# Single-residue swaps in a minibinder against a surface-adhesin protein E-like domain

The target was a surface-adhesin protein E-like domain-containing protein from Betaproteobacteria.

Target sequence: MPTNAPNVVYAIDFDSLERQGDVVRFRDKLTYRVPDRTDSASGRLIKEKHMRRVMQCDRHMQGLLSGALYSDDGHMIEQVSFNAEQLVMSAIPAGSLAEFELNLVCSQPAKATPSANSAQP

Starting minibinder: SEEEEKIVLMQLLWLLFDLSEEFVQKAKKYMKKQIKAAHKEGRRLTPEELAEILNAYIEYLKKQ

All structures and changes in binding described here were predicted by a computational model, and none was measured.

## Step 1: F23Y

The swap F23Y, in helix 2 of the binder, scored level with the starting design, which remained the current lead. F23 had rested against target P2, and the tyrosine kept that contact while also reaching target M1. Either aromatic ring can cover a proline, and the added hydroxyl apparently offered little more.

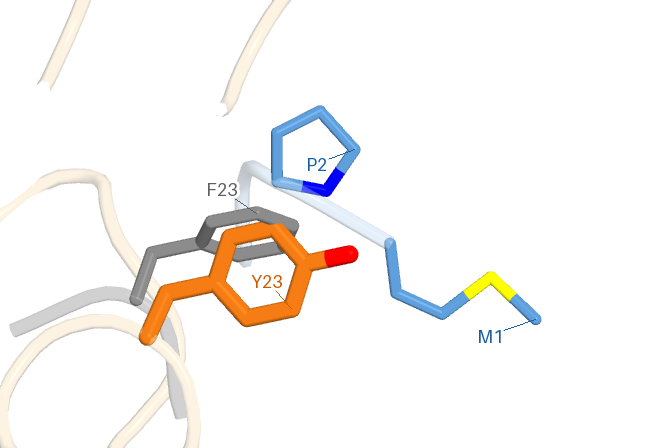
F23Y beside target M1 and P2, with the old side chain in gray, the new one in orange and target residues in blue. Throughout, dashed lines are the polar contacts of just the one model drawn; only those that persist from model to model count as bonds in the text.

## Step 2: A51I

In helix 3, A51I gave a predicted gain, and this variant became the current lead. Alanine had only grazed S90, in a target loop, whereas isoleucine packed against it. The larger, branched side chain probably filled space that a methyl group had left open.

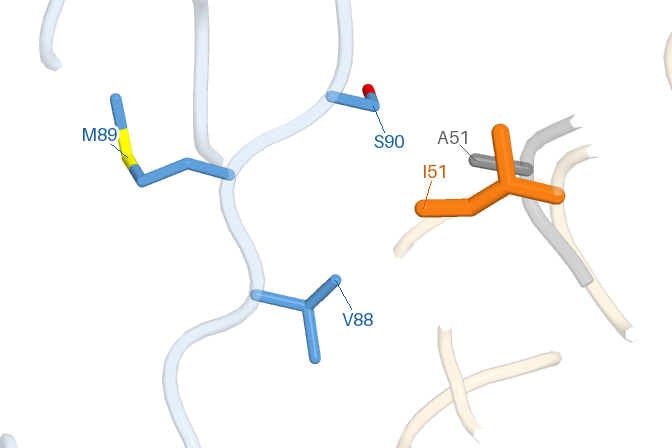
A51I next to target V88, M89 and S90.

## Step 3: L12A

The calculation disfavored L12A, in helix 1, and the swap was dropped. L12 had made only marginal contact with target S90, and alanine made no lasting contact at all, although binder W14 picked up target E78. So small a loss at the interface hardly explained the result. Leucine may instead have helped to support the binder's own fold.

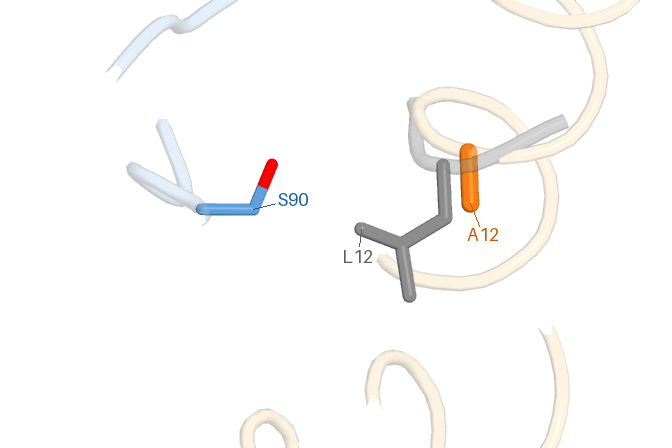
L12A near target S90.

## Step 4: Q11M

With Q11M in helix 1, the design scored far below the current lead and was discarded. Q11 had nestled against target F82, L87 and V88 while hydrogen bonding to the backbone of target Q86 and V88. The methionine variant could not be placed reliably on the target. Methionine is similar in length to glutamine but lacks its amide, which suggested that those hydrogen bonds anchored the helix.

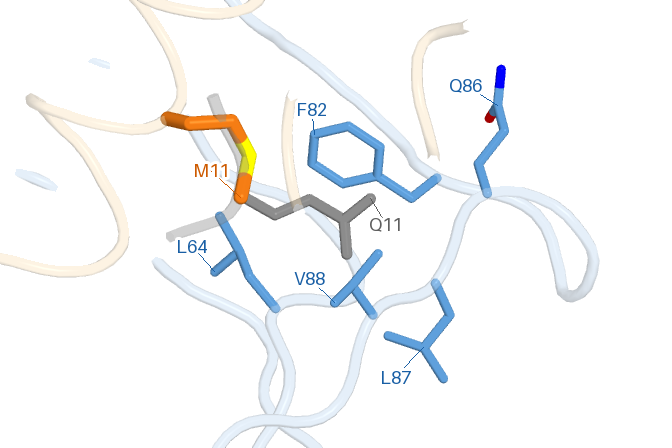
Q11M among target L64, F82, Q86, L87 and V88.

## Step 5: D18A

D18A, in the loop after helix 1, brought a predicted loss and was not kept. In the current lead, D18 lay against target L97 and shared a backbone-to-backbone hydrogen bond with target N4. Alanine merely brushed target T3 and N4, while binder F17 lost target A98 and binder F23 lost target P2. Since alanine has the same backbone groups, the aspartate side chain probably helped hold the loop in position for that bond.

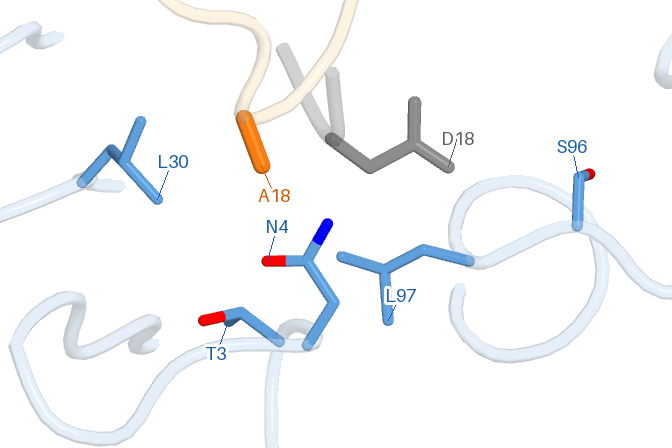
D18A with target T3, N4, L30, S96 and L97.

## Step 6: E21R

The charge reversal E21R, in helix 2, left predicted binding essentially unchanged, so the current lead kept its glutamate. E21 had formed a salt bridge with target R37. Arginine gave up that bridge but lay along target D36 and R37, and binder W14 gained target E78. Either the salt bridge contributed little or the new contacts made up for it.

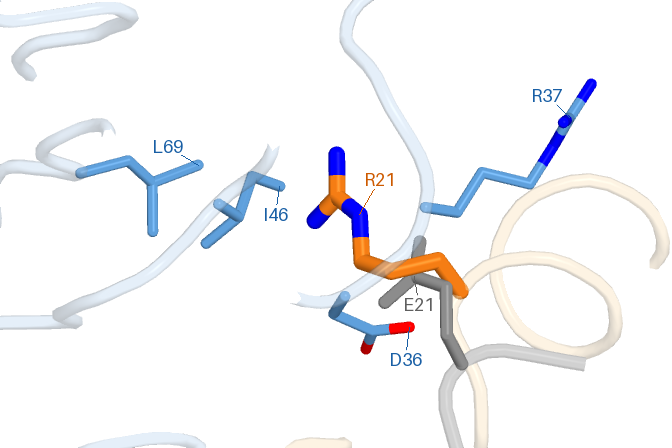
E21R near target D36, R37, I46 and L69.

## Step 7: L12R

The helix 1 variant L12R was expected to be a much weaker binder and was rejected. Arginine formed a hydrogen bond to target S90, which leucine had only skimmed, and binder W14 reached target E78. However, binder V8 came away from target V88, binder F23 left target P2, and the backbone bond between binder D18 and target N4 disappeared. Accommodating a long, charged side chain may have shifted the binder, at a cost the new hydrogen bond could not repay.

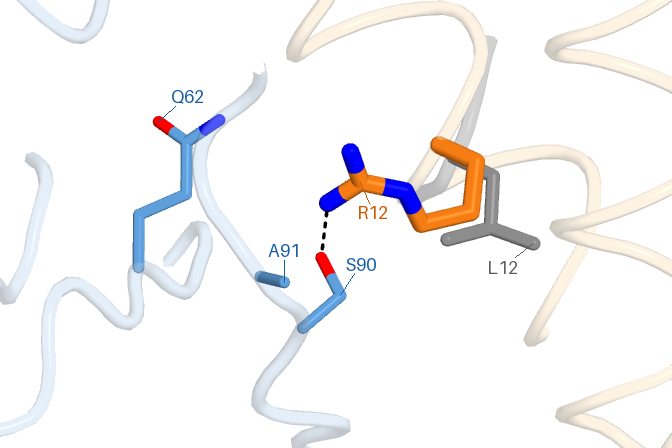
L12R beside target Q62, S90 and A91.

## Step 8: L19R

L19R, in the loop after helix 1, made the design less likely to bind, by the model, and was set aside. Leucine had sat against target P2, whereas arginine made only glancing contact with target N4 and Y32. Binder D18 also lost its backbone bond to target N4, and binder F23 lost target P2. A nonpolar partner for the proline appeared to help keep the target's N-terminal segment against the binder.

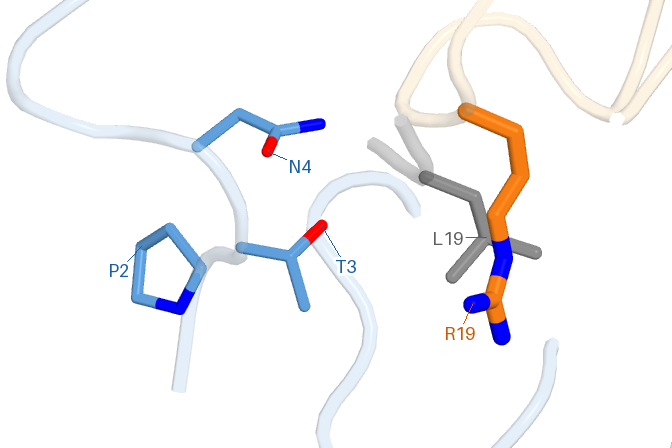
L19R alongside target P2, T3 and N4.

## Step 9: Q11W

Q11W, in helix 1, produced a large predicted loss, leaving the current lead in place. As with methionine, no dependable binding arrangement emerged, so the new contacts could not be described. Tryptophan is bulky and cannot reproduce the hydrogen bonding of an amide. That two such different side chains both failed pointed to the bonds between Q11 and the backbone of target Q86 and V88.

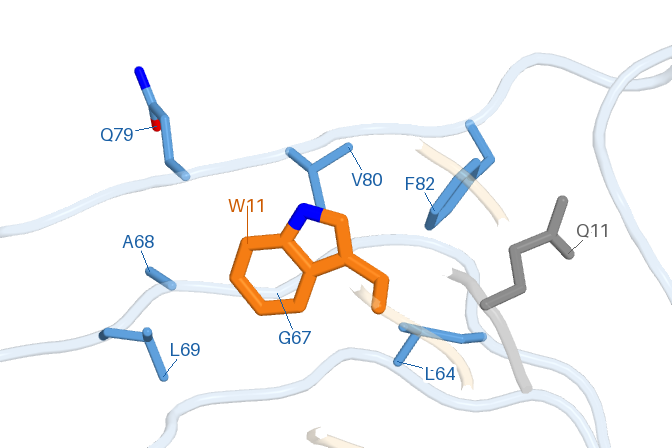
Q11W with nearby target residues, including L64, L69, V80 and F82.

## Step 10: L12Y

L12Y, in helix 1, scored below the current lead and was not adopted. Tyrosine pressed on target S90 more fully than leucine had, and the backbone of binder L16 gained a hydrogen bond to target K49. Binder W14 traded target M51 for E78, binder D18 lost its backbone bond to target N4, and binder F23 lost target P2. With small, charged and aromatic replacements all disfavored, leucine's size and shape probably mattered more than contact with target S90.

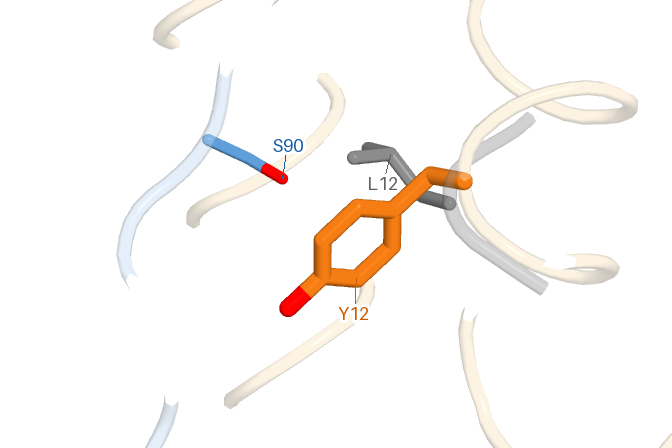
L12Y next to target S90.

## Step 11: K62I

Near the end of helix 3, K62I was disfavored by the calculation, and lysine was retained. K62 had no persistent target contact in the current lead, while isoleucine reached target P2. This added contact did not account for the outcome. One possibility is that lysine better suited a partly exposed position at the end of a helix.

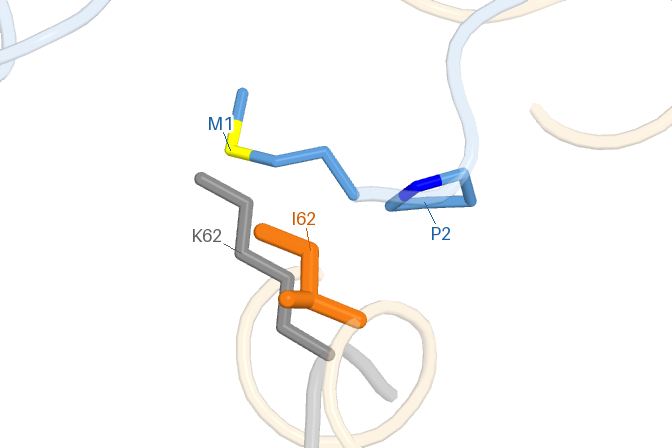
K62I near target M1 and P2.

## Step 12: L19S

A predicted loss followed the loop swap L19S, which was not carried forward. Serine gave up leucine's contact with target P2 and found no stable substitute. Binder F17 lost target Y10, binder D18 lost its backbone bond to target N4, and binder E21 lost its salt bridge to target R37. A small polar residue thus fared like the large charged one in step 8, consistent with a need for hydrophobic packing against the proline.

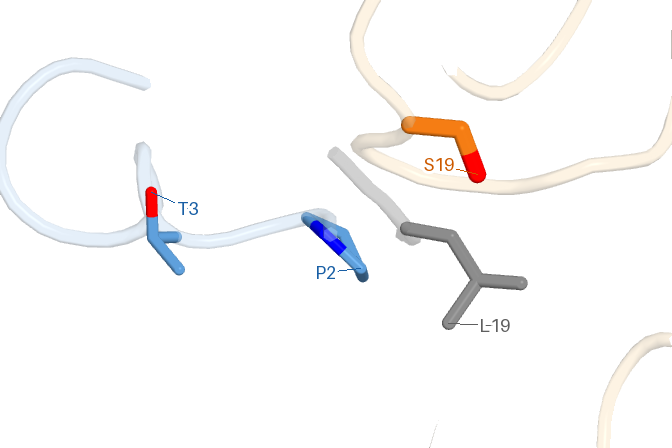
L19S beside target P2 and T3.

## Step 13: F17D

F17D, in the loop after helix 1, was strongly favored by the calculation and joined A51I in the current lead. Phenylalanine had contacted target Y10, L30, M51, R53, L97, A98 and E101. Aspartate kept the packing with target L30 and L97 and formed a salt bridge with target R53. In addition, binder L15 came into contact with target R53, and binder W14 with target E78.

Pairing the arginine's positive charge was probably worth more than the ring's broad coverage, and the smaller side chain may have let helix 1 settle more closely. The contact with target E78 was an unlikely explanation by itself, having also appeared in neutral and disfavored variants.

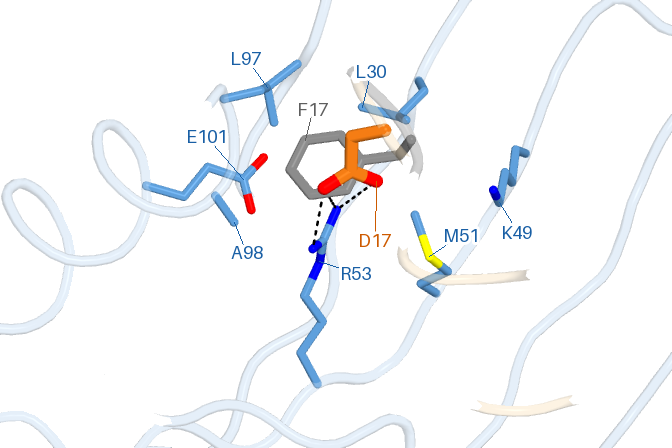
F17D among target L30, K49, M51, R53, L97, A98 and E101.

## Step 14: W14L

The design carrying W14L in helix 1 was expected to be a weaker binder than the current lead, so tryptophan stayed. W14 had spread across the target's strands, touching K49, M51, L64, G67, A68, L69, E78 and V80. Leucine preserved the backbone hydrogen bond to target K49, but its packing shrank to target L64 and L69. Binder D17 gained a salt bridge to target K49, while binder L15 lost target R53. Leucine seemed too small for a surface that the broad, flat indole had covered.

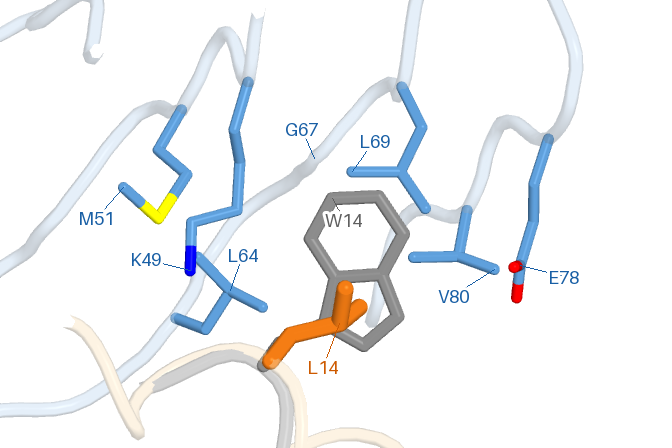
W14L with target K49, M51, L64, G67, L69, E78 and V80.

## Step 15: F23L

By the model, F23L in helix 2 left the design about as likely to bind as before, and the current lead stood. Leucine met target M1 and P2, just as phenylalanine did in the current lead. Together with step 1, this suggested that the position accepted various sizeable nonpolar surfaces and did not require a ring.

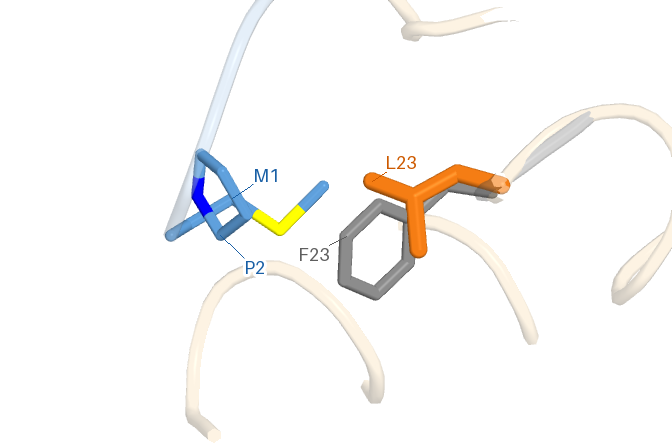
F23L beside target M1 and P2.

## Step 16: L15I

L15I, in helix 1, scored on a par with the current lead and was not taken up. Leucine had touched target R53, Q62, G63 and L64, of which isoleucine retained Q62 and L64. The contacts with target R53 and G63 therefore appeared dispensable, at least when a similar aliphatic side chain filled the site.

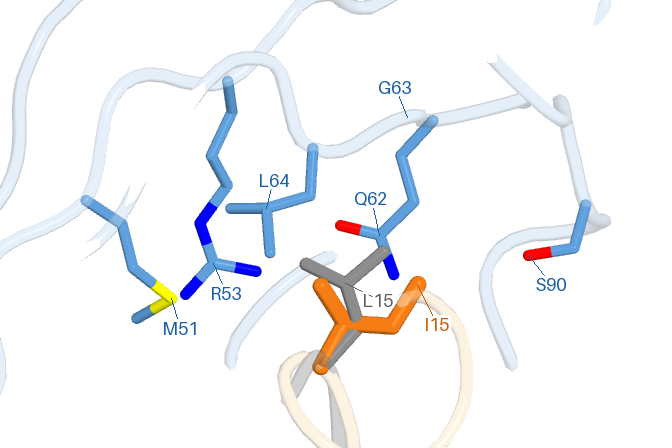
L15I with nearby target residues, including R53, Q62, G63 and L64.

## Final design

The best design overall carried A51I and F17D. It scored far above the starting minibinder, and its interface was predicted with confidence.

Final sequence: SEEEEKIVLMQLLWLLDDLSEEFVQKAKKYMKKQIKAAHKEGRRLTPEELIEILNAYIEYLKKQ

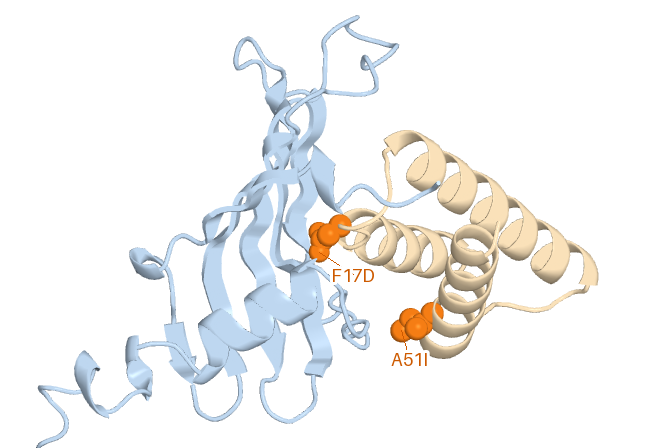
The whole final complex, with the target in pale blue, the binder in pale orange and the side chains of binder D17 and I51 as orange spheres.

## What the predictions favored against this target

The predictions favored a binder anchored through helix 1, with glutamine at position 11 to hydrogen bond to the backbone of target Q86 and V88, and tryptophan at position 14 to cover the strands around target L64 and L69. In the following loop, they strongly preferred a short acidic side chain at position 17, paired with target R53, over phenylalanine. They also favored binder D18 and L19 along the target's N-terminal segment, leucine at position 12, and isoleucine over alanine at position 51, opposite target S90. Binder positions 15 and 23 tolerated the largely nonpolar replacements tried, and position 21 tolerated either charge.

The swaps most to be avoided, by the model, were those that removed the amide at binder position 11 or put arginine at position 12. Shrinking binder W14 or D18, making L19 polar and replacing K62 with isoleucine also brought predicted losses. Extra contact was an unreliable guide, since several swaps added a local interaction yet scored lower, and the largest predicted gain came from a smaller side chain whose charge complemented the target's.